# Side-chain swaps in an antibody against a Streptomyces carrier domain-containing protein

The target was a carrier domain-containing protein from Streptomyces, possibly a single domain of it: MRHTDDGPAAPTAALEDLVRERLAERVGRDLARSITREDKFFELGIDSLDIVTVLATLERECAVERIADGELWDVADSVGALVRHLSEHGRLPGEAR

Starting antibody Fv, numbered sequentially along each chain: VH: EVQLVESGGGLVQPGGSLRLSCAASGFTISDYSIHWVRQAPGKGLEWVAATIPELDFTTYADSVKGRFTISADTSKNTAYLQMNSLRAEDTAVYYCARALSPDTTYMAYWGQGTLVTVSS VL: DIQMTQSPSSLSASVGDRVTITCRASQSIGNNLAWYQQKPGKAPKLLIYSASTLQSGVPSRFSGSRSGTDFTLTISSLQPEDFATYYCQQISFPFTFGQGTKVEIK

Computed backbone of the complex, before any changes:
């Protein structure tokens, strides 16, 4: 299991929904919904611009500082990686009160 | 008409520095990815660096990380490649290129190239 | 890192020949592949993007196809202006060019 009912499920699930929504704007709803958290973007034909665009949008929406170039491809290569990065460094829109 | 014109190439000693310019016309540089691609004499193409100015994003080939810096000055509609700690293997013609569209990174428009020679 | 293995390194052909150049990605990249043509002393020219989409102004004798991680550029009937070096490039994990294929006149 990738998560439990009591774990970080609520904030992680909301972050995952947001990640998938921003990904859908680049690659289409069908692909964004079908990707597992572990699937690597480059294996699915998602290109570098798609990844960078999604990440930049999410960083702005979740108040996350820009990642150093050398680390980008380690933290942005899958849905799960993006969710983990945002969970560790950001917050959901509207929760930063 | 889309144009890219590179300048700033020349002869430089190992360990030296050089700044290349890519003057853009016919489009707004911040709307597209801009790339530097180099080609050593008699060799193939090697991608060097890219910037997406609107996203404040840069990325580099491993061979140049920490030594080269790509940037853009929107007010001058110009991209730059600052090259530090130059080595003999950096000797190449350097091209700048613009993406086909704002939504892709396929390199559709290219400058004429500028030669950088790193020699003692 | 995604490696792009291009073959052959060179080939000799006559005007009118069908020419096939292949490029293999070390990992799946979907259709995120371009083909470029370069003539001596000139900048590269984009021929095909998204594996099979012909760039505007490129003659229809050029075509691209994909089978898994294998990509093919085909020139159906080689013309004198087609003698050049051809490169593939992936755009899934920043960018990697193949080593190039030089097409020479026989």
């Amino acid at each position: 299991m990738r998560h439990t009912d009591d774990g970080p499920a609520a904030p992680t699930a909301a972050l995952e929904d947001l990640v998938r929504e921003r990904l859908a704007e680049r690659v289409g709803r069908d692909l964004a919904r079908s990707i597992t958290r572990e699937d690597k973007f480059f294996e699915l034909g998602i290109d570098s611009l798609d990844i960078v665009t999604v990440l930049a949008t999410l960083e702005r929406e979740c108040a996350v500082e820009r990642i150093a170039d050398g680390e980008l491809w380690d933290v942005a290569d899958s849905v799960g990686a993006l969710v983990r990065h945002l969970s560790e460094h950001g917050r959901l829109p509207g929760e930063a009160r | 008409e889309v144009q890219l014109v590179e300048s700033g190439g020349g002869l430089v000693q190992p360990g030296g520095s050089l700044r290349l310019s890519c003057a853009a016309s016919g489009f707004t540089i911040s709307d597209y990815s801009i790339h530097w691609v180099r080609q050593a004499p008699g060799k193939g193409l090697e991608w060097v660096a890219a910037t997406i100015p609107e996203l404040d994003f840069t990325t580099y080939a491993d061979s140049v990380k920490g030594r080269f810096t790509i940037s853009a000055d929107t007010s001058k509609n110009t991209a730059y490649l600052q090259m530090n700690s130059l080595r003999a293997e950096d000797t190449a013609v350097y091209y700048c290129a613009r993406a086909l569209s704002p939504d892709t990174t396929y390199m559709a428009y290219w400058g004429q190239g500028t030669l950088v020679t790193v020699s003692s | 890192d995604i490696q792009m293995t291009q073959s052959p390194s060179s080939l000799s052909a006559s005007v009118g020949d069908r020419v096939t150049i292949t490029c293999r990605a070390s990992q799946s990249i979907g259709n995120n592949l371009a083909w470029y043509q370069q003539k001596p002393g000139k900048a590269p020219k984009l021929l095909i993007y998204s594996a099979s989409t012909l760039q505007s102004g490129v003659p229809s004798r050029f075509s691209g196809s994909r089978s898994g991680t294998d990509f093919t550029l085909t020139i159906s009937s080689l013309q004198p202006e087609d003698f050049a070096t051809y490169y593939c490039q992936q755009i899934s994990f920043p960018f990697t060019f193949g080593q190039g294929t030089k097409v020479e006149i026989k």

All structures and outcomes here were computed predictions, and none was measured in an experiment.

## Trial 1: heavy-chain Ser30Glu / light-chain Ser92Asn

Heavy-chain Ser30 had no stable target contact, while light-chain Ser92 lay against target Phe42 and hydrogen-bonded through its backbone to target Ser48. With both swaps, the design was predicted to bind better and became the parent, the design on which the next trial was built.

Glu30 also stayed out of contact, Asn92 only brushed target Phe42 and Ile46 through Ser48, and light-chain Ile91 lost a hydrogen bond to Ser48. These contacts did not explain the gain.

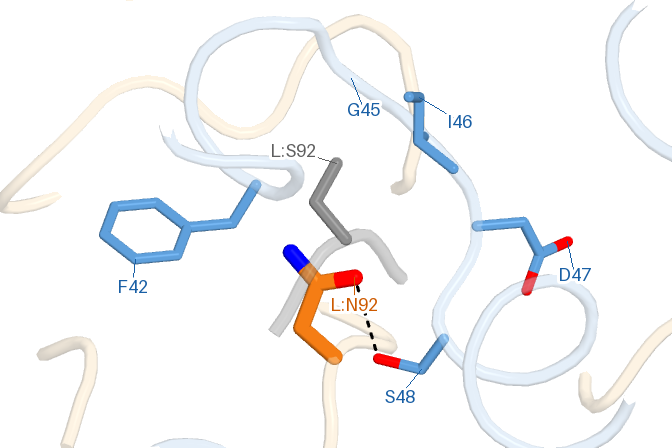
Light-chain Ser92Asn, with the old side chain gray, the new one orange, and target Phe42 and Gly45 through Ser48 blue. Throughout, dashed lines are the polar contacts of just the one model drawn; the text goes by what most predictions agree on, which may be fewer bonds.

## Trial 2: heavy-chain Thr105Leu / light-chain Ser28Ala

Thr105 rested on target Leu49, and Ser28 touched target Glu43 and hydrogen-bonded to its backbone. The modelled interaction got stronger, so both swaps were carried forward.

Leu105 covered target Ser48 as well as Leu49, and Ala28 stayed against Glu43 without the hydrogen bond. Heavy-chain Lys65 gained a salt bridge to target Glu71. Leucine's larger nonpolar surface may have helped, although neither swap was tested alone.

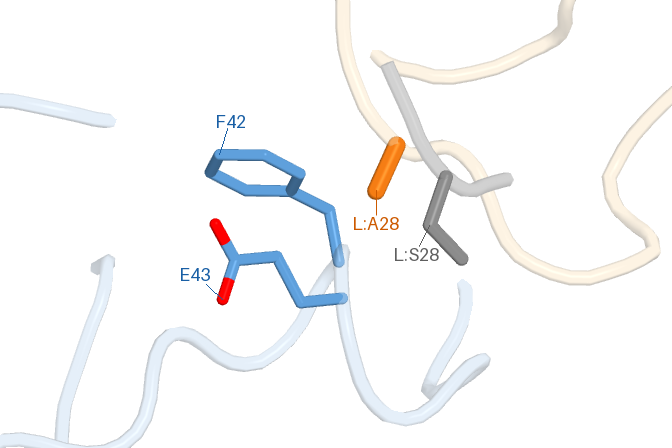
Light-chain Ser28Ala beside target Phe42 and Glu43.

## Trial 3: heavy-chain Phe57Glu/Thr104Leu

Phe57 sat against target Val52, and Thr104 grazed target Leu49. This pair was predicted to bind far worse, and the parent stayed.

The complex could not be modelled reliably, leaving the new contacts unknown. Replacing an aromatic ring with a charge beside a valine was one plausible cost.

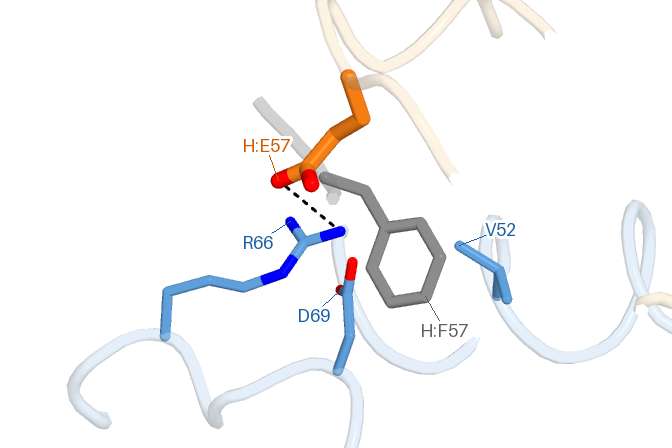
Heavy-chain Phe57Glu with target Val52, Arg66 and Asp69.

## Trial 4: light-chain Ala28Ser/Gly30Ala

In CDR-L1, Ala28 contacted target Glu43, and Gly30 skimmed target Phe42 and Gly45. Predicted binding was about the same, so neither swap was kept.

Both new residues made only glancing contacts, and light-chain Asn32 lost touch with target Asp47. This edge of the interface appeared to tolerate exchanges among small residues.

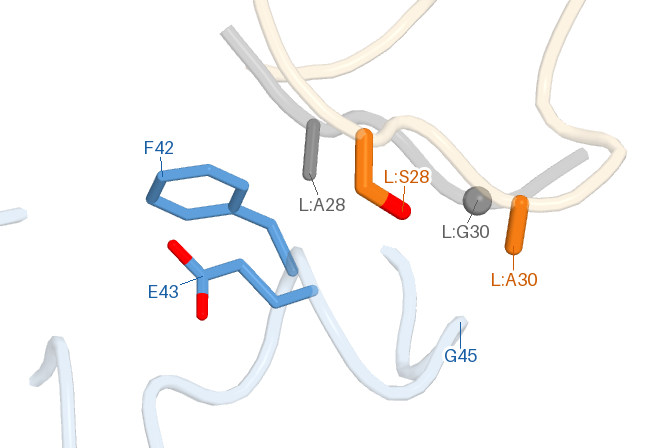
Light-chain Ala28Ser/Gly30Ala near target Phe42, Glu43 and Gly45.

## Trial 5: heavy-chain Phe57Asn / light-chain Ile91Val

Phe57 leaned on target Val52, while Ile91 lightly touched target Asp47 and Ser48. The swaps weakened the modelled interaction and were dropped.

Asn57 still met Val52 and Val91 grazed Asp47, but nearby contacts rearranged. A small polar amide may have covered the valine less well than the ring had.

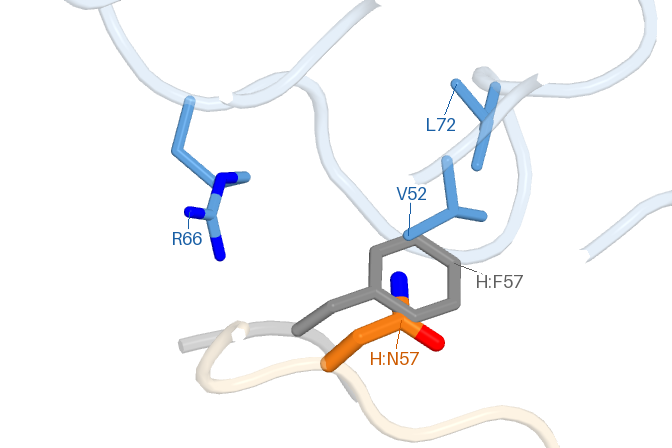
Heavy-chain Phe57Asn with target Val52, Arg66 and Leu72.

## Trial 6: heavy-chain Leu105Gly / light-chain Asn92Ser

Leu105 lay over target Ser48 and Leu49, and Asn92 made faint contacts that included target Phe42, Asp47 and Trp73. The variant was predicted to bind worse and was set aside.

Gly105 only skimmed Asp47 and Leu49, and Ser92 remained loosely engaged. Losing leucine's nonpolar bulk may have outweighed a salt bridge gained between heavy-chain Asp103 and target Arg26, though Ser92 could also have contributed.

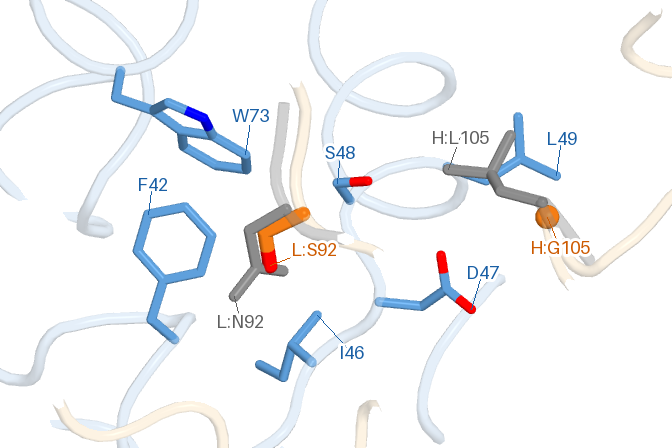
Heavy-chain Leu105Gly / light-chain Asn92Ser among target Phe42, Asp47, Ser48, Leu49 and Trp73.

## Trial 7: heavy-chain Pro53Val

Pro53, in CDR-H2, made no lasting contact with the target. The modelled interaction was essentially unchanged, and the parent was retained.

Valine made no lasting contact either, which probably explained the indifference.

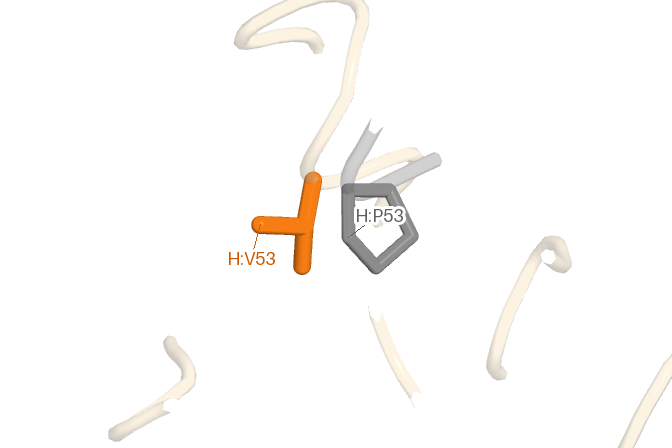
Heavy-chain Pro53Val, with no target residue close enough to draw.

## Trial 8: heavy-chain Phe57Gln / light-chain Ala28Trp

Phe57 touched target Val52, and Ala28 touched target Glu43. Together the swaps made the modelled interaction much weaker, and both were discarded.

Gln57 reached target Val52 and Ala56, and Trp28 still met Glu43, but the antibody shifted on the target. Heavy-chain Leu55 left Val52, and heavy-chain Lys65 lost its salt bridge. Either tryptophan's bulk or the missing phenyl ring could have caused the shift.

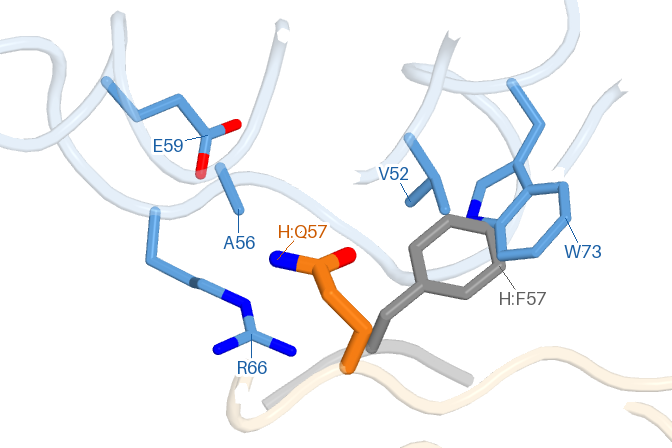
Heavy-chain Phe57Gln with target Val52, Ala56, Glu59, Arg66 and Trp73.

## Trial 9: heavy-chain Thr59His / light-chain Gln27Tyr

Thr59 had no consistent target contact in this parent, and Gln27 rested against target Phe42. Predicted binding held about level, so the parent stood.

His59 reached target Leu72, whereas Tyr27 only brushed target Lys40, Phe42 and Glu43. Gains and losses may have cancelled.

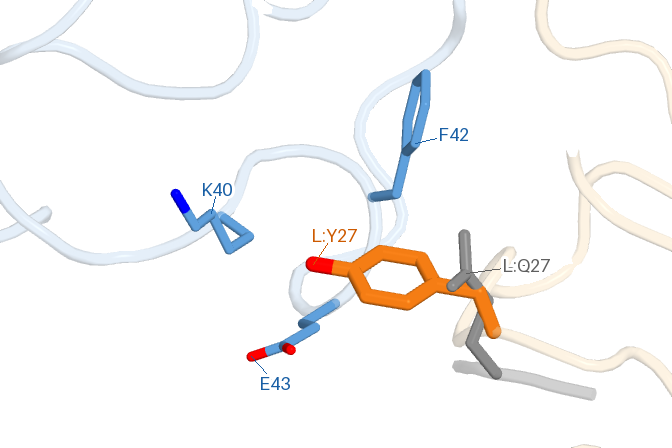
Light-chain Gln27Tyr beside target Lys40, Phe42 and Glu43.

## Trial 10: light-chain Phe95Met

Phe95 sat in CDR-L3 without a stable target contact. The methionine variant was predicted to bind better and became the parent.

Met95 stayed out of contact too, but the interface rearranged. Heavy-chain Thr59 hydrogen-bonded to target Asp69, heavy-chain Lys65 moved its salt bridge from target Glu71 to Asp69, and light-chain Ile91 settled against target Asp47. Some packing on target Ala56 and Phe42 was lost. The flexible methionine probably acted indirectly, by letting nearby loops reseat.

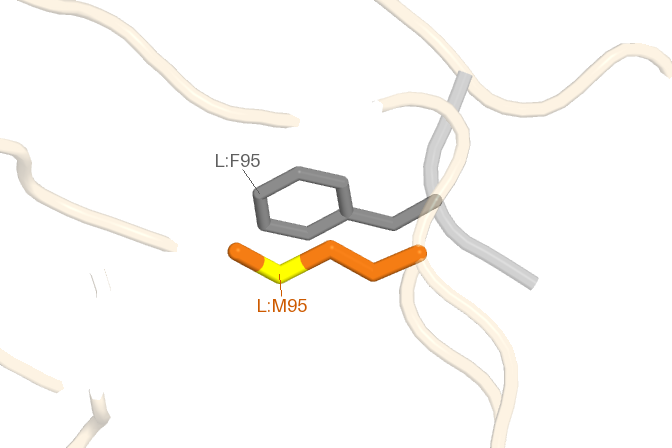
Light-chain Phe95Met, with no target residue near enough to show.

## Trial 11: heavy-chain Leu55Tyr / light-chain Asn92Thr

Leu55 contacted target Val52 and Thr53, with a backbone hydrogen bond to target Arg66. Asn92 now lay against target Phe42 and Asp47 and bonded to the backbone of target Ser48. The modelled interaction got weaker, and the parent stayed.

Tyr55 met target Thr53 and Ala56, and Thr92 met target Trp73, but neither kept its hydrogen bond. The heavy-chain links to target Asp69 also disappeared, so lost polar contacts were a likely cause.

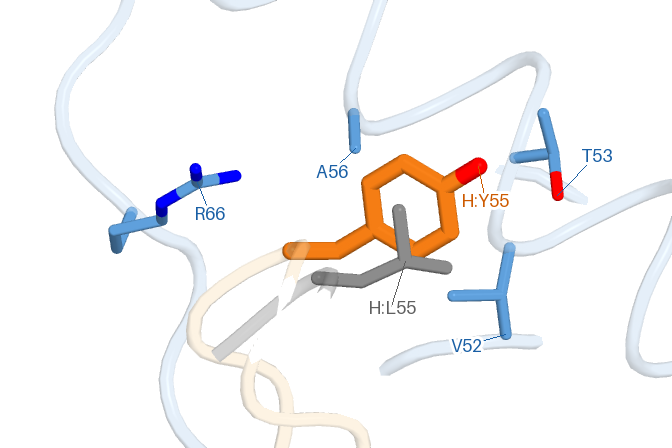
Heavy-chain Leu55Tyr with target Val52, Thr53, Ala56 and Arg66.

## Trial 12: light-chain Phe93Tyr

Phe93 nestled against target Ser48 and Trp73, its backbone hydrogen-bonded to Ser48. With one added hydroxyl, the design was predicted to bind far worse and was rejected.

Tyr93 kept the Ser48 contacts but traded Trp73 for target Val52, while heavy-chain Phe57 lost target Leu72. The hydroxyl probably fitted poorly in this largely nonpolar patch and displaced the ring.

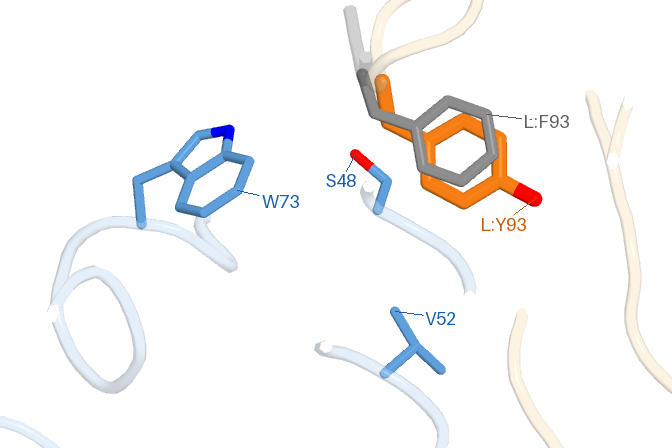
Light-chain Phe93Tyr among target Ser48, Val52 and Trp73.

## Trial 13: heavy-chain Asp56Glu/Leu105Arg

The backbone of Asp56 bonded to target Arg66, and Leu105 covered target Ser48 and Leu49. A much weaker modelled interaction ruled this pair out.

Glu56 preserved the backbone bond, while Arg105 kept only Leu49, and light-chain Asn92 lost target Asp47. A charge beside Leu49 seemed the likelier problem, though it was not isolated.

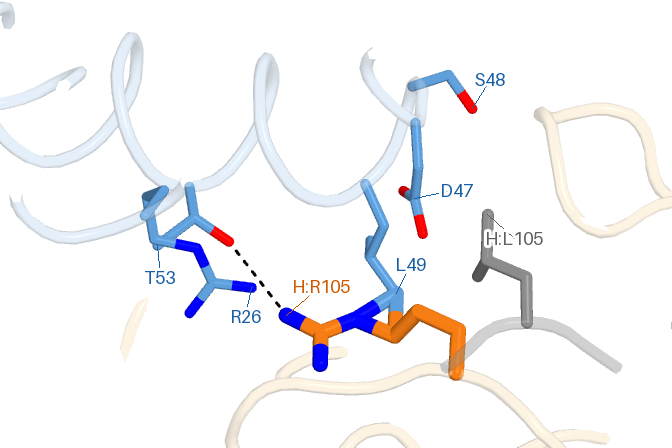
Heavy-chain Leu105Arg with target Arg26, Asp47, Ser48, Leu49 and Thr53.

## Trial 14: heavy-chain Thr104Gly / light-chain Asn92Ser

Thr104 grazed target Leu49, and Asn92 engaged target Phe42, Asp47 and Ser48. The result was predicted to bind much worse, so neither swap was kept.

Gly104 still grazed Leu49, but Ser92 only brushed Phe42 and Ser48, and the heavy-chain links to target Asp69 were lost. Serine may have been too short to replace asparagine, and glycine may have loosened CDR-H3.

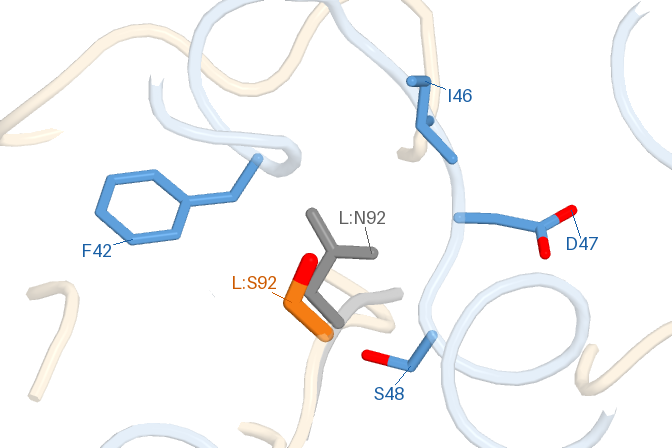
Light-chain Asn92Ser near target Phe42, Ile46, Asp47 and Ser48.

## Trial 15: light-chain Gly30Ala/Leu33Val

Gly30 skimmed target Phe42 and Gly45, and Leu33 had no regular target contact. The modelled interaction strengthened, and both swaps entered the parent.

Ala30 lightly touched target Phe42 through Gly45, while Val33 stayed out of contact. These small changes did not clearly explain the gain. Gly30Ala had made no difference alongside Ala28Ser in trial 4, so Val33 or the altered surroundings may have mattered.

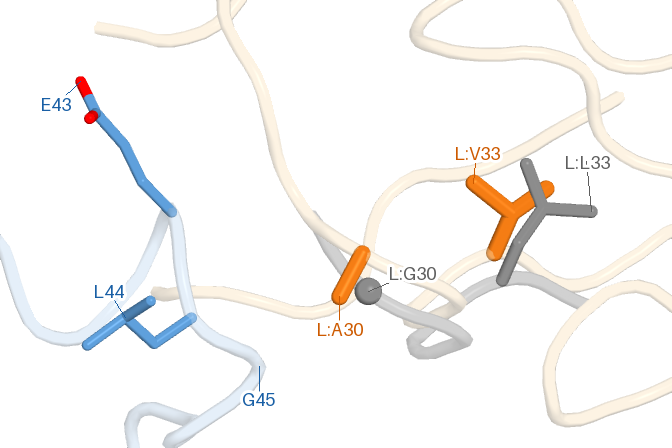
Light-chain Gly30Ala/Leu33Val with target Glu43, Leu44 and Gly45.

## Trial 16: heavy-chain Leu55Val

Leu55 rested on target Val52 and Thr53 and bonded through its backbone to target Arg66. The valine variant was predicted to bind about equally well and was not adopted.

Val55 kept the bond and contacted target Ala56 instead, while heavy-chain Ile52 reached target Leu49. The new packing apparently made up for the old.

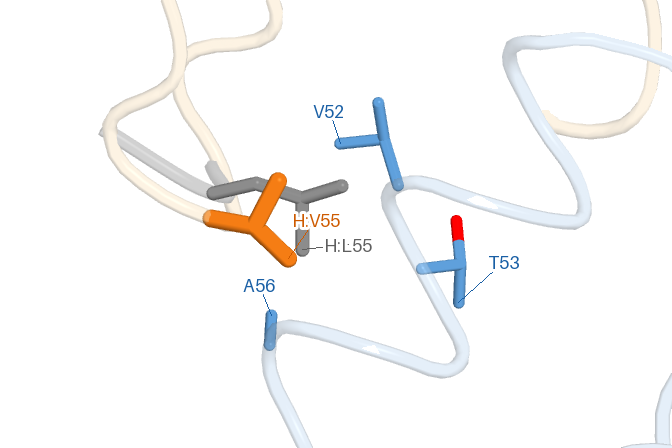
Heavy-chain Leu55Val beside target Val52, Thr53 and Ala56.

## Trial 17: heavy-chain Leu105Tyr / light-chain Asn32Tyr

Leu105 sat on target Ser48 and Leu49, and Asn32 hydrogen-bonded to the backbone of target Gly45. The modelled interaction became far weaker, leaving the parent in place.

No dependable arrangement of the complex emerged, so crowding by the two rings remained only a guess.

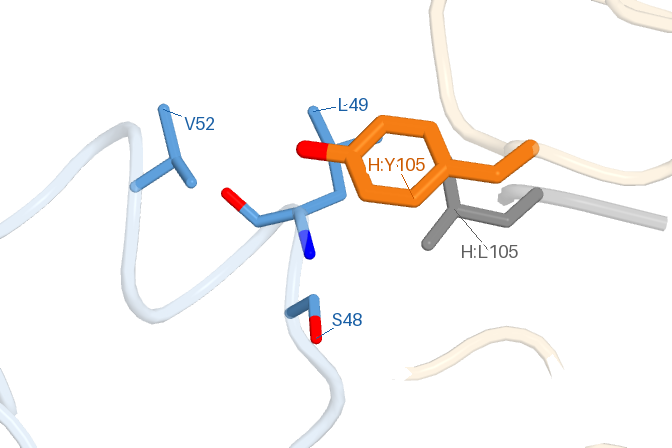
Heavy-chain Leu105Tyr with target Ser48, Leu49 and Val52.

## Trial 18: heavy-chain Leu105Tyr / light-chain Asn32His

Again the swaps replaced Leu105, against target Ser48 and Leu49, and Asn32, bonded to target Gly45. This design was predicted to bind far worse and was dropped.

Tyr105 kept leucine's contacts, but His32 lay against target Asp47 without the Gly45 bond. Heavy-chain hydrogen bonds to target Arg66 and Asp69 were also lost, suggesting that the larger residues had disturbed the wider fit.

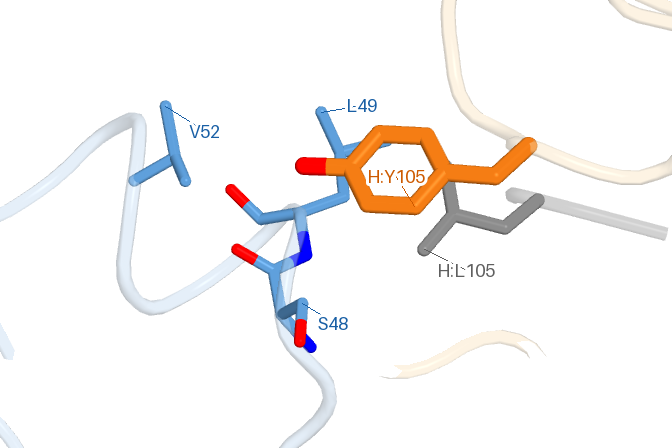
Heavy-chain Leu105Tyr beside target Ser48, Leu49 and Val52.

## The final design

The best design came from trial 15 and was predicted to bind far better than the start, with a confidently modelled interface. It carried heavy-chain Ser30Glu/Thr105Leu and light-chain Ser28Ala/Gly30Ala/Leu33Val/Ser92Asn/Phe95Met.

Final sequence: VH: EVQLVESGGGLVQPGGSLRLSCAASGFTIEDYSIHWVRQAPGKGLEWVAATIPELDFTTYADSVKGRFTISADTSKNTAYLQMNSLRAEDTAVYYCARALSPDTLYMAYWGQGTLVTVSS VL: DIQMTQSPSSLSASVGDRVTITCRASQAIANNVAWYQQKPGKAPKLLIYSASTLQSGVPSRFSGSRSGTDFTLTISSLQPEDFATYYCQQINFPMTFGQGTKVEIK

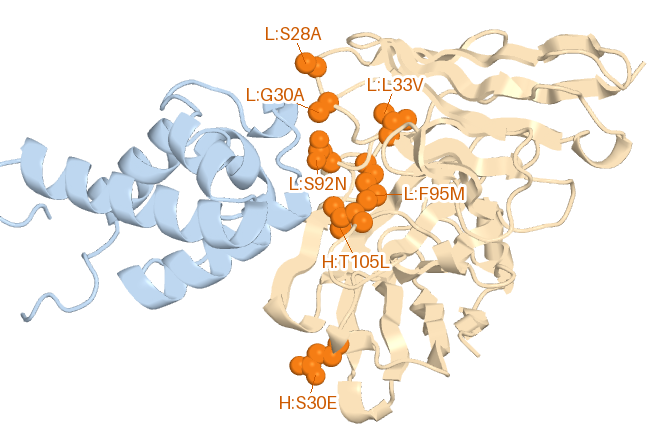
The final complex, with the target pale blue, the antibody pale orange and the changed side chains as orange spheres.

## What the predictions favored

The predictions favored nonpolar side chains against the target's helices: heavy-chain Leu105 on Ser48 and Leu49, heavy-chain Phe57 on Val52 and Leu72, and light-chain Phe93 on Ser48 and Trp73. Heavy-chain position 55 accepted leucine or valine.

Polar contacts surrounded this patch. Light-chain Asn32 and Asn92 bonded to the target backbone at Gly45 and Ser48. On the heavy chain, Asp103 paired with target Arg26, the backbone at 55 and 56 held target Arg66, and Thr59, Tyr60 and Lys65 converged on target Asp69. Small residues suited light-chain positions 28 and 30, and light-chain Met95 helped without a direct contact.

The clearest swap to avoid was light-chain Phe93Tyr, which was tested alone. Paired swaps argued less directly against polar residues at heavy-chain 57, glycine, arginine or tyrosine at heavy-chain 105, rings at light-chain 32, and serine or threonine at light-chain 92.